Researcher: The target is a bacterial protein containing a DUF5348 domain, and the binder is a nanobody.

Target sequence, possibly just one domain: MQPLLQPLRIPAGWLVQYNNGLYEIDPNPELVPEADGWWIFKEDMLTLWHERHNRLLDVGWYPEGNLEEGHYGLVMYEGDFTGELLYEFKTRDRTVLVAEIERLLWEVSCT

Starting nanobody: QVQLQESGGGLVQAGESLRLSCAASGGTISTYTMGWFRQAPGKEREFVASISRFSDYPYAMDFVKGRFTISRDNSKNTLYLQMNSLKPEDTAVYYCAARRAPRSLSDPDEVNYWGQGTQVTVSS

Predicted starting complex, target first:
Amino acid sequence: MQPLLQPLRIPAGWLVQYNNGLYEIDPNPELVPEADGWWIFKEDMLTLWHERHNRLLDVGWYPEGNLEEGHYGLVMYEGDFTGELLYEFKTRDRTVLVAEIERLLWEVSCT
Amino acid sequence: QVQLQESGGGLVQAGESLRLSCAASGGTISTYTMGWFRQAPGKEREFVASISRFSDYPYAMDFVKGRFTISRDNSKNTLYLQMNSLKPEDTAVYYCAARRAPRSLSDPDEVNYWGQGTQVTVSS
Repeated sequence: MQPLLQPLRIPAGWLVQYNNGLYEIDPNPELVPEADGWWIFKEDMLTLWHERHNRLLDVGWYPEGNLEEGHYGLVMYEGDFTGELLYEFKTRDRTVLVAEIERLLWEVSCT
Repeated sequence: QVQLQESGGGLVQAGESLRLSCAASGGTISTYTMGWFRQAPGKEREFVASISRFSDYPYAMDFVKGRFTISRDNSKNTLYLQMNSLKPEDTAVYYCAARRAPRSLSDPDEVNYWGQGTQVTVSS
């Protein structure tokens, strides 16, 4: 059974560049079947781009598929991945991750 | 732009150990996914080991697993490859590599910055 995508409040100006799935499911090894960890908790979950401000926001799970020792990774770059790294954040807590994503998206849109 | 300079290569006998170092300047290695590749004469550059940007979680190819250990010291801005139980087939030029994206590194085409290489020669 495929989990639902994590709802996000995405303000105007942001475009989805890549969406391989940030799901509304917590990284609990006892609740996530072992066979599903690799595709639910992966490095390339979500990438958003703000055209006007030329900002790339990227979300993934590291190490891929490792629910016991891994964490979400959140980064923001100027332009694309070869640009300046402006922000990085990591957490195992999905609720904290979502709050931080939405805070950053809003901050850029209000600039 | 990060610049990468390898050192620690040399000539050793089979069964001996070497530790390679990769000193970085012009950039901070903690913001890159770092790795080691190698190229034997007449062969293509192949992946050896990498270490995740967000964690110190190492990956290594099966043929070196248990013998080679990748690590980094962010305070010295240096990446290491400890090579134990060396075999003649480990003879190659070893390259330090950096990838800007935080994702895993295993393909030479994913590398953004290369070092100049250091020769490792293992005689039987």

What is the site like?

Modeller: The target's strands present D58, Y62, H71, G73, V75, Y77, E88 and K90, and its loops add E43, D44, P63, E64, E69, F81, T82 and L85, mixing aromatic surface with many acids. The nanobody mainly uses CDR2, around positions 52 to 57, and CDR3, around 100 to 104, numbered sequentially rather than by an antibody scheme. Every structure and binding change here is computed, not measured.

Researcher: In the first trial, is S52→I + A101→G harmful or helpful?

Modeller: Helpful, by prediction, so it becomes the incumbent, the design to beat. In CDR2, S52 only grazes target Y62, while isoleucine rests against both Y62 and P63. In CDR3, glycine gives up alanine's packing on target F81, and binder R100 loses hydrogen bonds to target Y77 and G83. The added nonpolar contact may outweigh those losses, though neither substitution is tested alone.

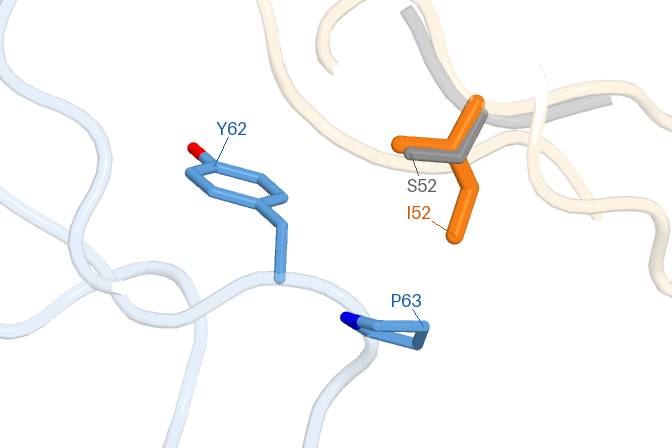
S52→I beside target Y62 and P63, with the old side chain gray, the new one orange and target residues blue. Each close-up shows one of several predicted models, with close polar atoms joined by dashes; the description keeps to bonds found in a majority of the models.

Researcher: After F54→P + G101→Q, does the binder attach better?

Modeller: No, it is predicted to attach far less well. F54 covers target Y62, H71, G73 and V75, and its backbone hydrogen-bonds to K90. Proline keeps Y62 and V75 and reaches E88, but loses the rest. Q101 gains packing on target F81, while binder I52 and P102 lose some of theirs. Proline may be too compact for position 54, although glutamine could share the blame.

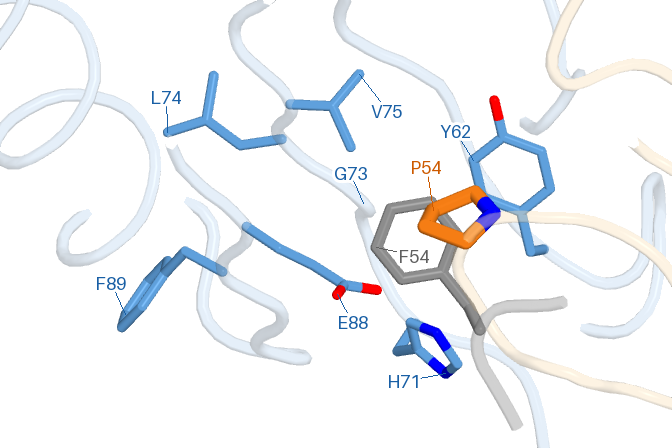
F54→P near target Y62, H71, G73, V75 and E88.

Researcher: Will I52→D + R100→Y + G101→I let it engage more strongly?

Modeller: No, less strongly in the model. Y100 adds target F81 to arginine's contact with T82, and I101 also leans on F81. However, D52 abandons target Y62 and P63 and puts a negative charge near E43, so repulsion is a plausible cause.

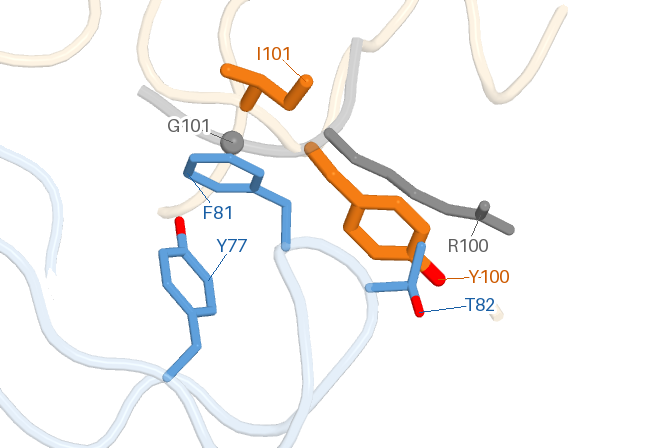
R100→Y and G101→I near target Y77, F81 and T82.

Researcher: Can I take I52→L + F54→L + S55→Q without worrying about losing binding?

Modeller: Yes, predicted binding holds steady, though the incumbent stays. L52 retains isoleucine's contacts with target Y62 and P63. L54 keeps Y62, G73 and the K90 bond, exchanging H71 and V75 for E88. Q55 turns serine's faint touch on target H71 into a hydrogen bond. Position 54 seems able to do without an aromatic ring.

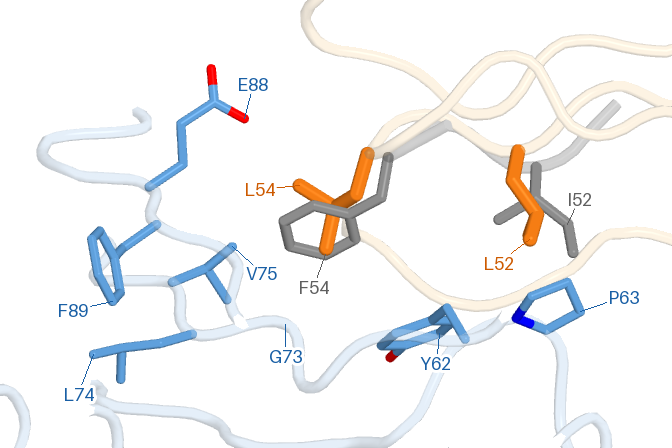
F54→L and I52→L near target Y62, P63, G73 and E88.

Researcher: Is binding worse or better with Y57→H + G101→D + P102→L?

Modeller: Much worse, the model suggests, and no reliable bound arrangement emerges. In the incumbent, Y57 lies on target P63, G101 skims Y77 and F81, and P102 nestles against Y62, V75 and F81. Losing proline's rigid ring could unsettle CDR3, but there are no trustworthy new contacts to check.

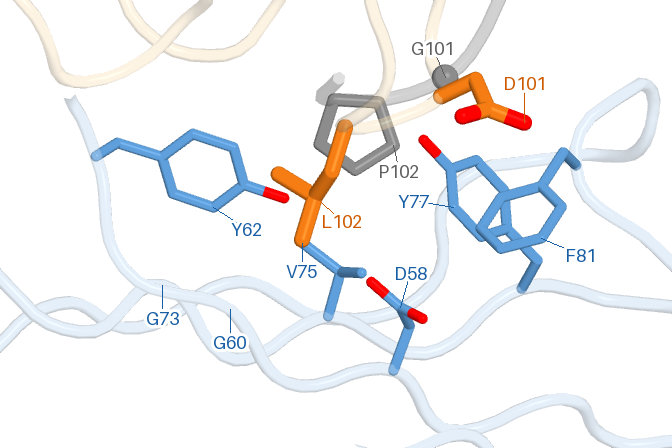
P102→L and G101→D near target D58, Y62, V75, Y77 and F81.

Researcher: I need something at least as good as the incumbent. Does S55→L + Y57→I + S104→F clear that bar?

Modeller: No, it is expected to fall far short, with no convincing placement on the target. S55 originally brushes target H71, Y57 covers P63, and S104 hydrogen-bonds to E43 through both backbone and side chain. Phenylalanine has no hydroxyl to offer that acid, but any of these substitutions could be responsible.

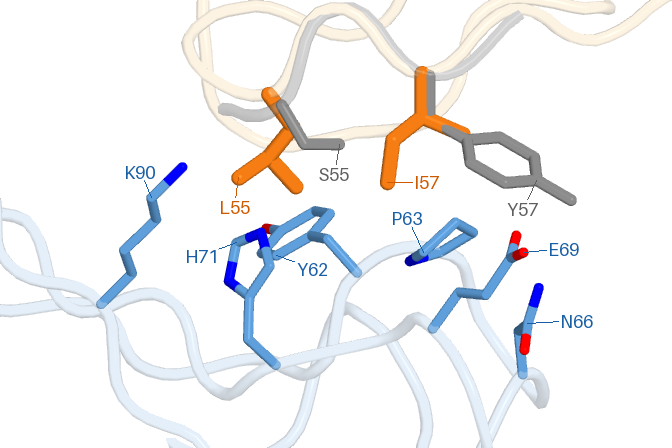
S55→L and Y57→I, laid onto the incumbent's pose, near target P63, E69 and H71.

Researcher: Does P102→L + R103→M harm or help?

Modeller: It apparently does great harm, and the predicted docking is unreliable. Besides replacing the proline on the target's aromatic patch, it removes R103, which lies against target E43 and D44 and forms a salt bridge with D58. Uncharged methionine cannot replace that bridge.

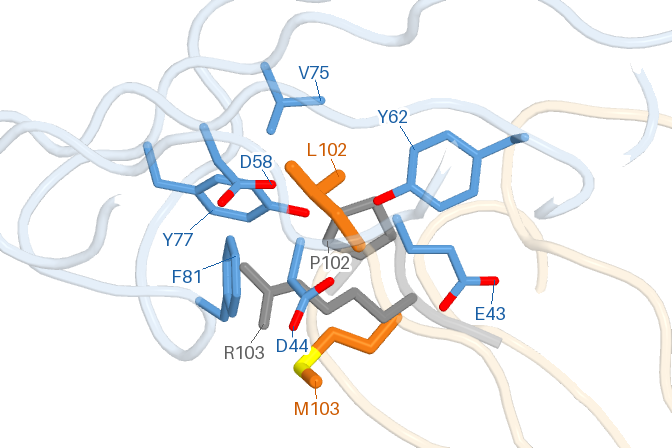
P102→L and R103→M, laid onto the incumbent's pose, near target E43, D44, D58, Y62 and F81.

Researcher: Would I52→T + P102→G attach any better?

Modeller: No, far less well by prediction, again without a dependable complex. Threonine offers less nonpolar surface than I52 presents to target Y62 and P63. Glycine removes the ring that P102 sets against target Y62, V75 and F81, and frees the backbone. Both larger and smaller replacements now accompany a collapse, suggesting that proline's shape matters here.

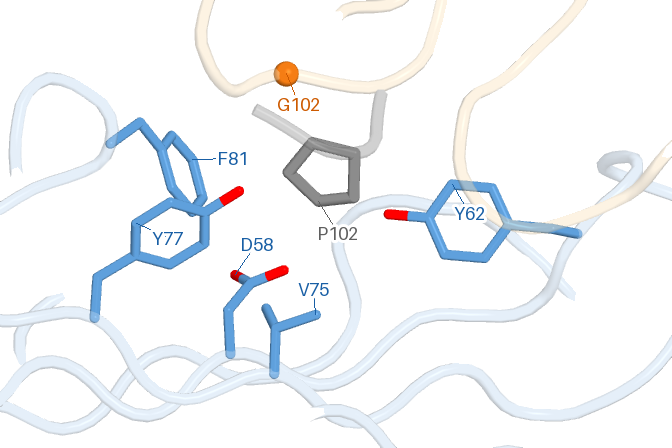
P102→G, laid onto the incumbent's pose, near target Y62, V75 and F81.

Researcher: Will R53→H + G101→D + S104→D strengthen engagement?

Modeller: No, computed engagement is much weaker. The salt bridge from R53 to target E88 becomes a hydrogen bond. D104 keeps the backbone bond to target E43, but replaces serine's side-chain bond with a nearby like charge. D101 packs on target F81, and binder R100 gains hydrogen bonds to Y77, F81 and G83. Even so, shifting toward negative charge probably suits this acidic site poorly.

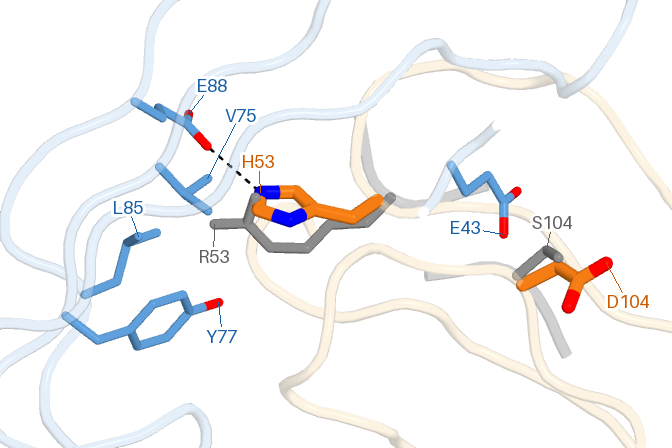
R53→H and S104→D near target E43, Y77 and E88.

Researcher: Could I choose I52→T + Y57→L + G101→S without losing binding?

Modeller: Yes, it is expected to hold level, which leaves the incumbent in place. T52 loses isoleucine's packing and only skims target E43 and Y62. Meanwhile, L57 adds target E69 to P63, S101 settles on F81, and binder S55 reaches P63. Binder F54 moves its backbone bond from target K90 to H71. Gains and losses may cancel, so bulk at 52 looks negotiable.

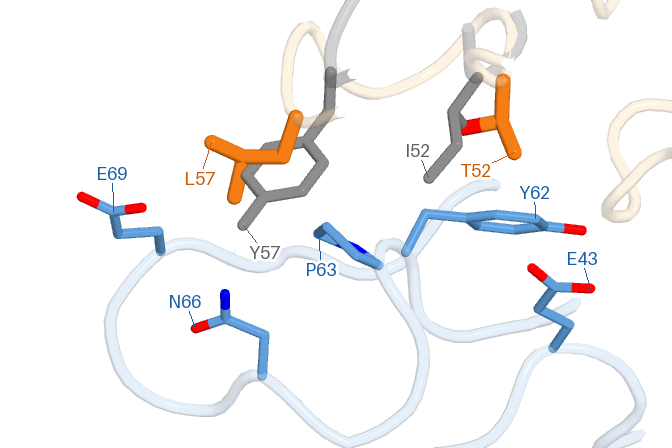
Y57→L and I52→T near target E43, Y62, P63 and E69.

Researcher: Is binding worse or better with F54→L + R100→Y + R103→K?

Modeller: Better, as modelled, and this is the new incumbent. R103 bridges to target D58, whereas K103 bridges to both D44 and D58, hydrogen-bonds to Y62 and the E43 backbone, and packs on Y62 and F81. Lysine's compact charged tip may fit more neatly among these acids. Y100 adds target F81 alongside T82, and L54 trades H71 for E88. Those last substitutions also appear in unimproved variants, which hints at lysine without isolating it.

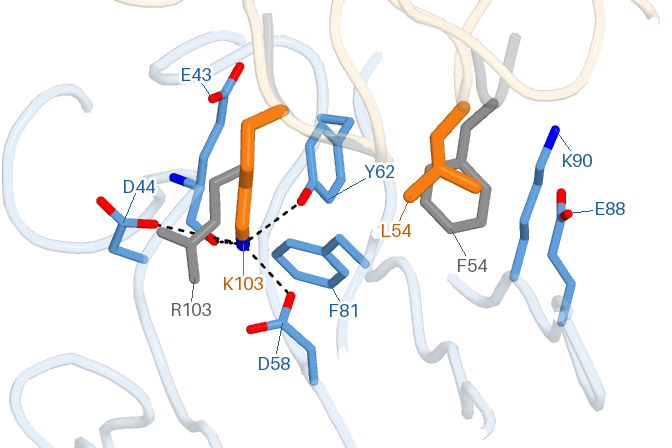
F54→L and R103→K near target E43, D44, D58, Y62, F81 and E88.

Researcher: Does I52→S + R53→P at least match that incumbent?

Modeller: No, the prediction falls far below it. I52's contact with target P63 and R53's salt bridge to E88 both vanish, and neither replacement touches the target consistently. Binder Y57 picks up target E69, evidently too little compensation here.

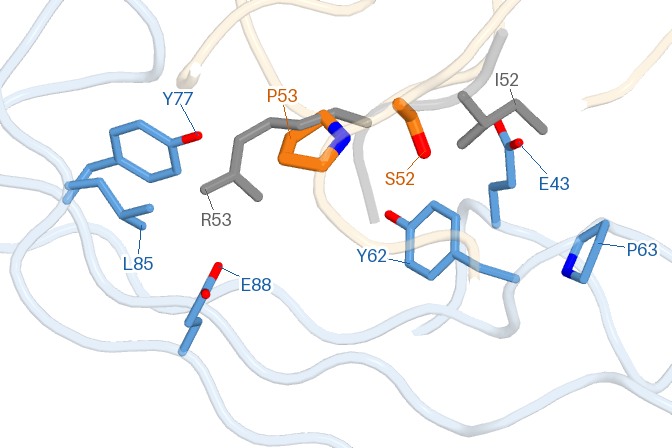
R53→P and I52→S near target Y62, P63 and E88.

Researcher: Is R53→P + Y57→K + S104→K harmful or helpful?

Modeller: Very harmful, according to the model, which finds no credible way to seat it. The substitutions remove R53's bridge to target E88, Y57's ring on P63 and S104's hydroxyl at E43. Lysines might seem natural near an acidic surface, but charge alone does not ensure a fit.

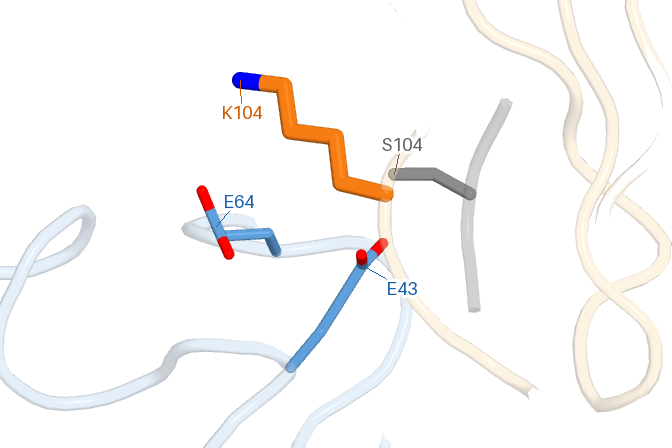
S104→K near target E43 and E64.

Researcher: Does R53→P + S104→K attach better than the incumbent?

Modeller: No, predicted attachment is far poorer. P53 has no lasting contact in place of the bridge to target E88, and K104 keeps only the backbone bond to E43. Binder K103 loses its hydrogen bond to target Y62, while P102 gains one. Unlike the previous variant, this one has a defined pose, suggesting that tyrosine suits position 57 better than lysine.

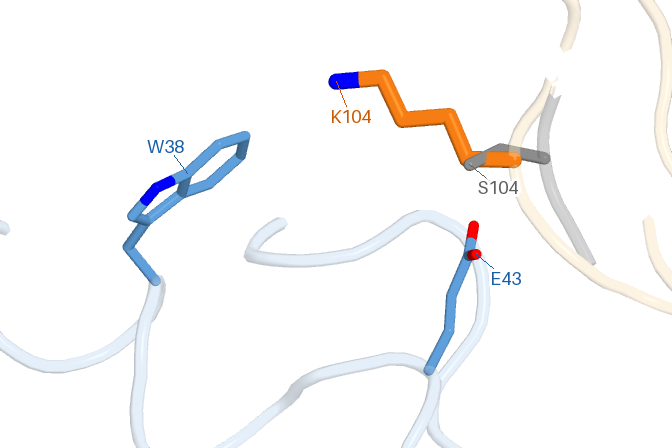
S104→K near target W38 and E43.

Researcher: Will R53→G + L54→I + P102→L engage the target more strongly?

Modeller: No, much less strongly by prediction, and its placement is uncertain. It removes the bridge to target E88, changes the branching of the side chain on Y62, G73 and V75, and takes proline off Y62 and F81. That fits a need for P102, though the other substitutions cloud the inference.

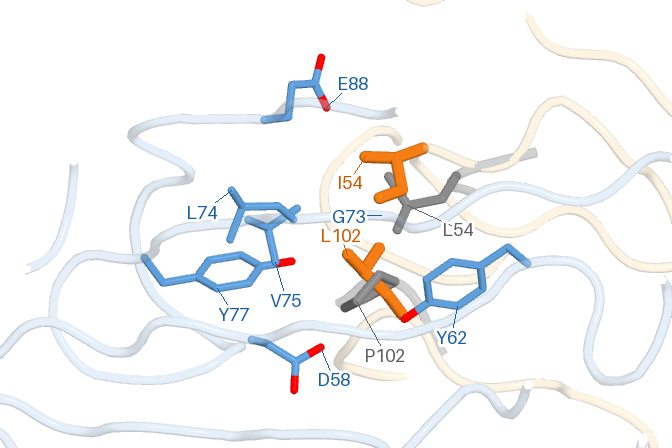
L54→I and P102→L near target Y62, G73, V75 and E88.

Researcher: Can I pick R53→F + L54→G + Y57→F without risking binding?

Modeller: No, modelled binding drops sharply. F53 exchanges the salt bridge for packing on target V75, L85 and E88, and F57 adds E69 to P63. G54 makes backbone bonds to target H71 and K90 but loses all of leucine's packing, and binder K103 loses hydrogen bonds to E43 and Y62. Neighbouring rings may be no substitute for a side chain at 54.

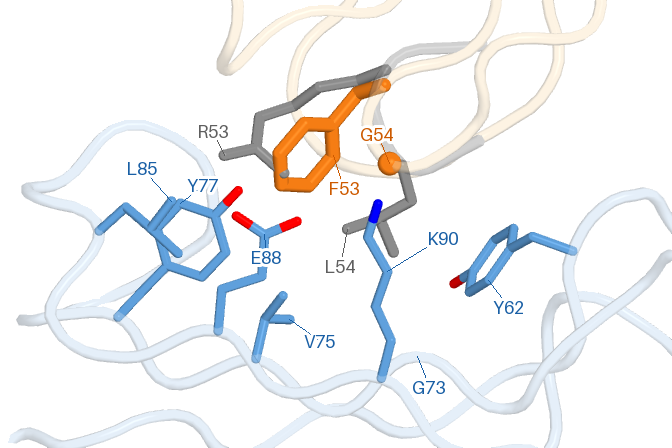
L54→G and R53→F near target Y62, V75, L85 and E88.

Researcher: Is binding worse or better with I52→S + R53→P + S104→K?

Modeller: Better in the prediction, so it becomes the incumbent. S52 gives up target P63 and just brushes Y62, P53 drops the E88 bridge and grazes K90, and K104 retains only the backbone bond to E43. Elsewhere, binder T31 meets target L85, S55 meets P63 and Y57 hydrogen-bonds to E69, while L54 loses its K90 bond. Either I52→S or S104→K fares far worse when paired with R53→P alone, so the benefit depends on the combination. CDR2 may settle differently, but the contacts do not really explain the reversal.

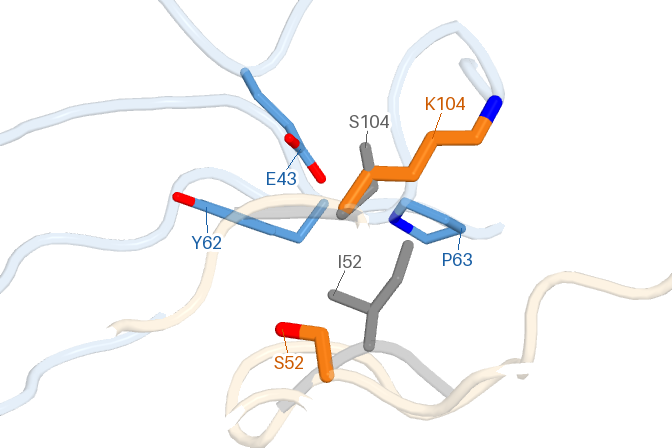
S104→K and I52→S near target E43, Y62 and P63.

Researcher: Which design is best overall?

Modeller: That last one, which carries R53→P + F54→L + R100→Y + A101→G + R103→K + S104→K, with position 52 back at serine. It is predicted to bind far better than the start, with moderate confidence in the interface.

Final sequence: QVQLQESGGGLVQAGESLRLSCAASGGTISTYTMGWFRQAPGKEREFVASISPLSDYPYAMDFVKGRFTISRDNSKNTLYLQMNSLKPEDTAVYYCAARYGPKKLSDPDEVNYWGQGTQVTVSS

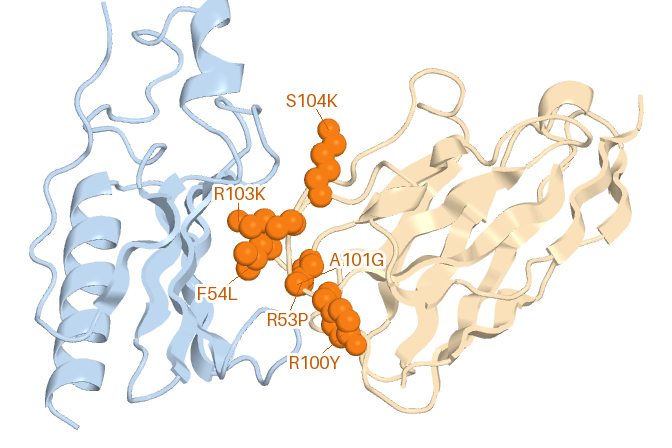
The whole final complex, with the target pale blue, the binder pale orange and side chains that differ from the start as orange spheres.

Researcher: What does this target want from a binder?

Modeller: In CDR3, the predictions favor a positive charge at 103, with lysine reaching target D44 and D58, and proline at 102 against Y62 and F81. Tyrosine at 100 suits target F81 and T82, position 101 is small in the better designs, and the backbone at 104 bonds to E43.

In CDR2, they favor leucine or phenylalanine at 54, over target Y62 and V75, and tyrosine or possibly leucine at 57, near P63 and E69. In the final design, binder Y59 also engages target E43, P63 and E64, while T31 in CDR1 rests on L85.

They disfavor acids at 52 or 104 beside target E43, glycine or proline at 54, and replacing P102, although all that evidence comes from combined substitutions. Avoid changing R53 casually: losing its bridge to target E88 is favorable only with P53, S52 and K104 together.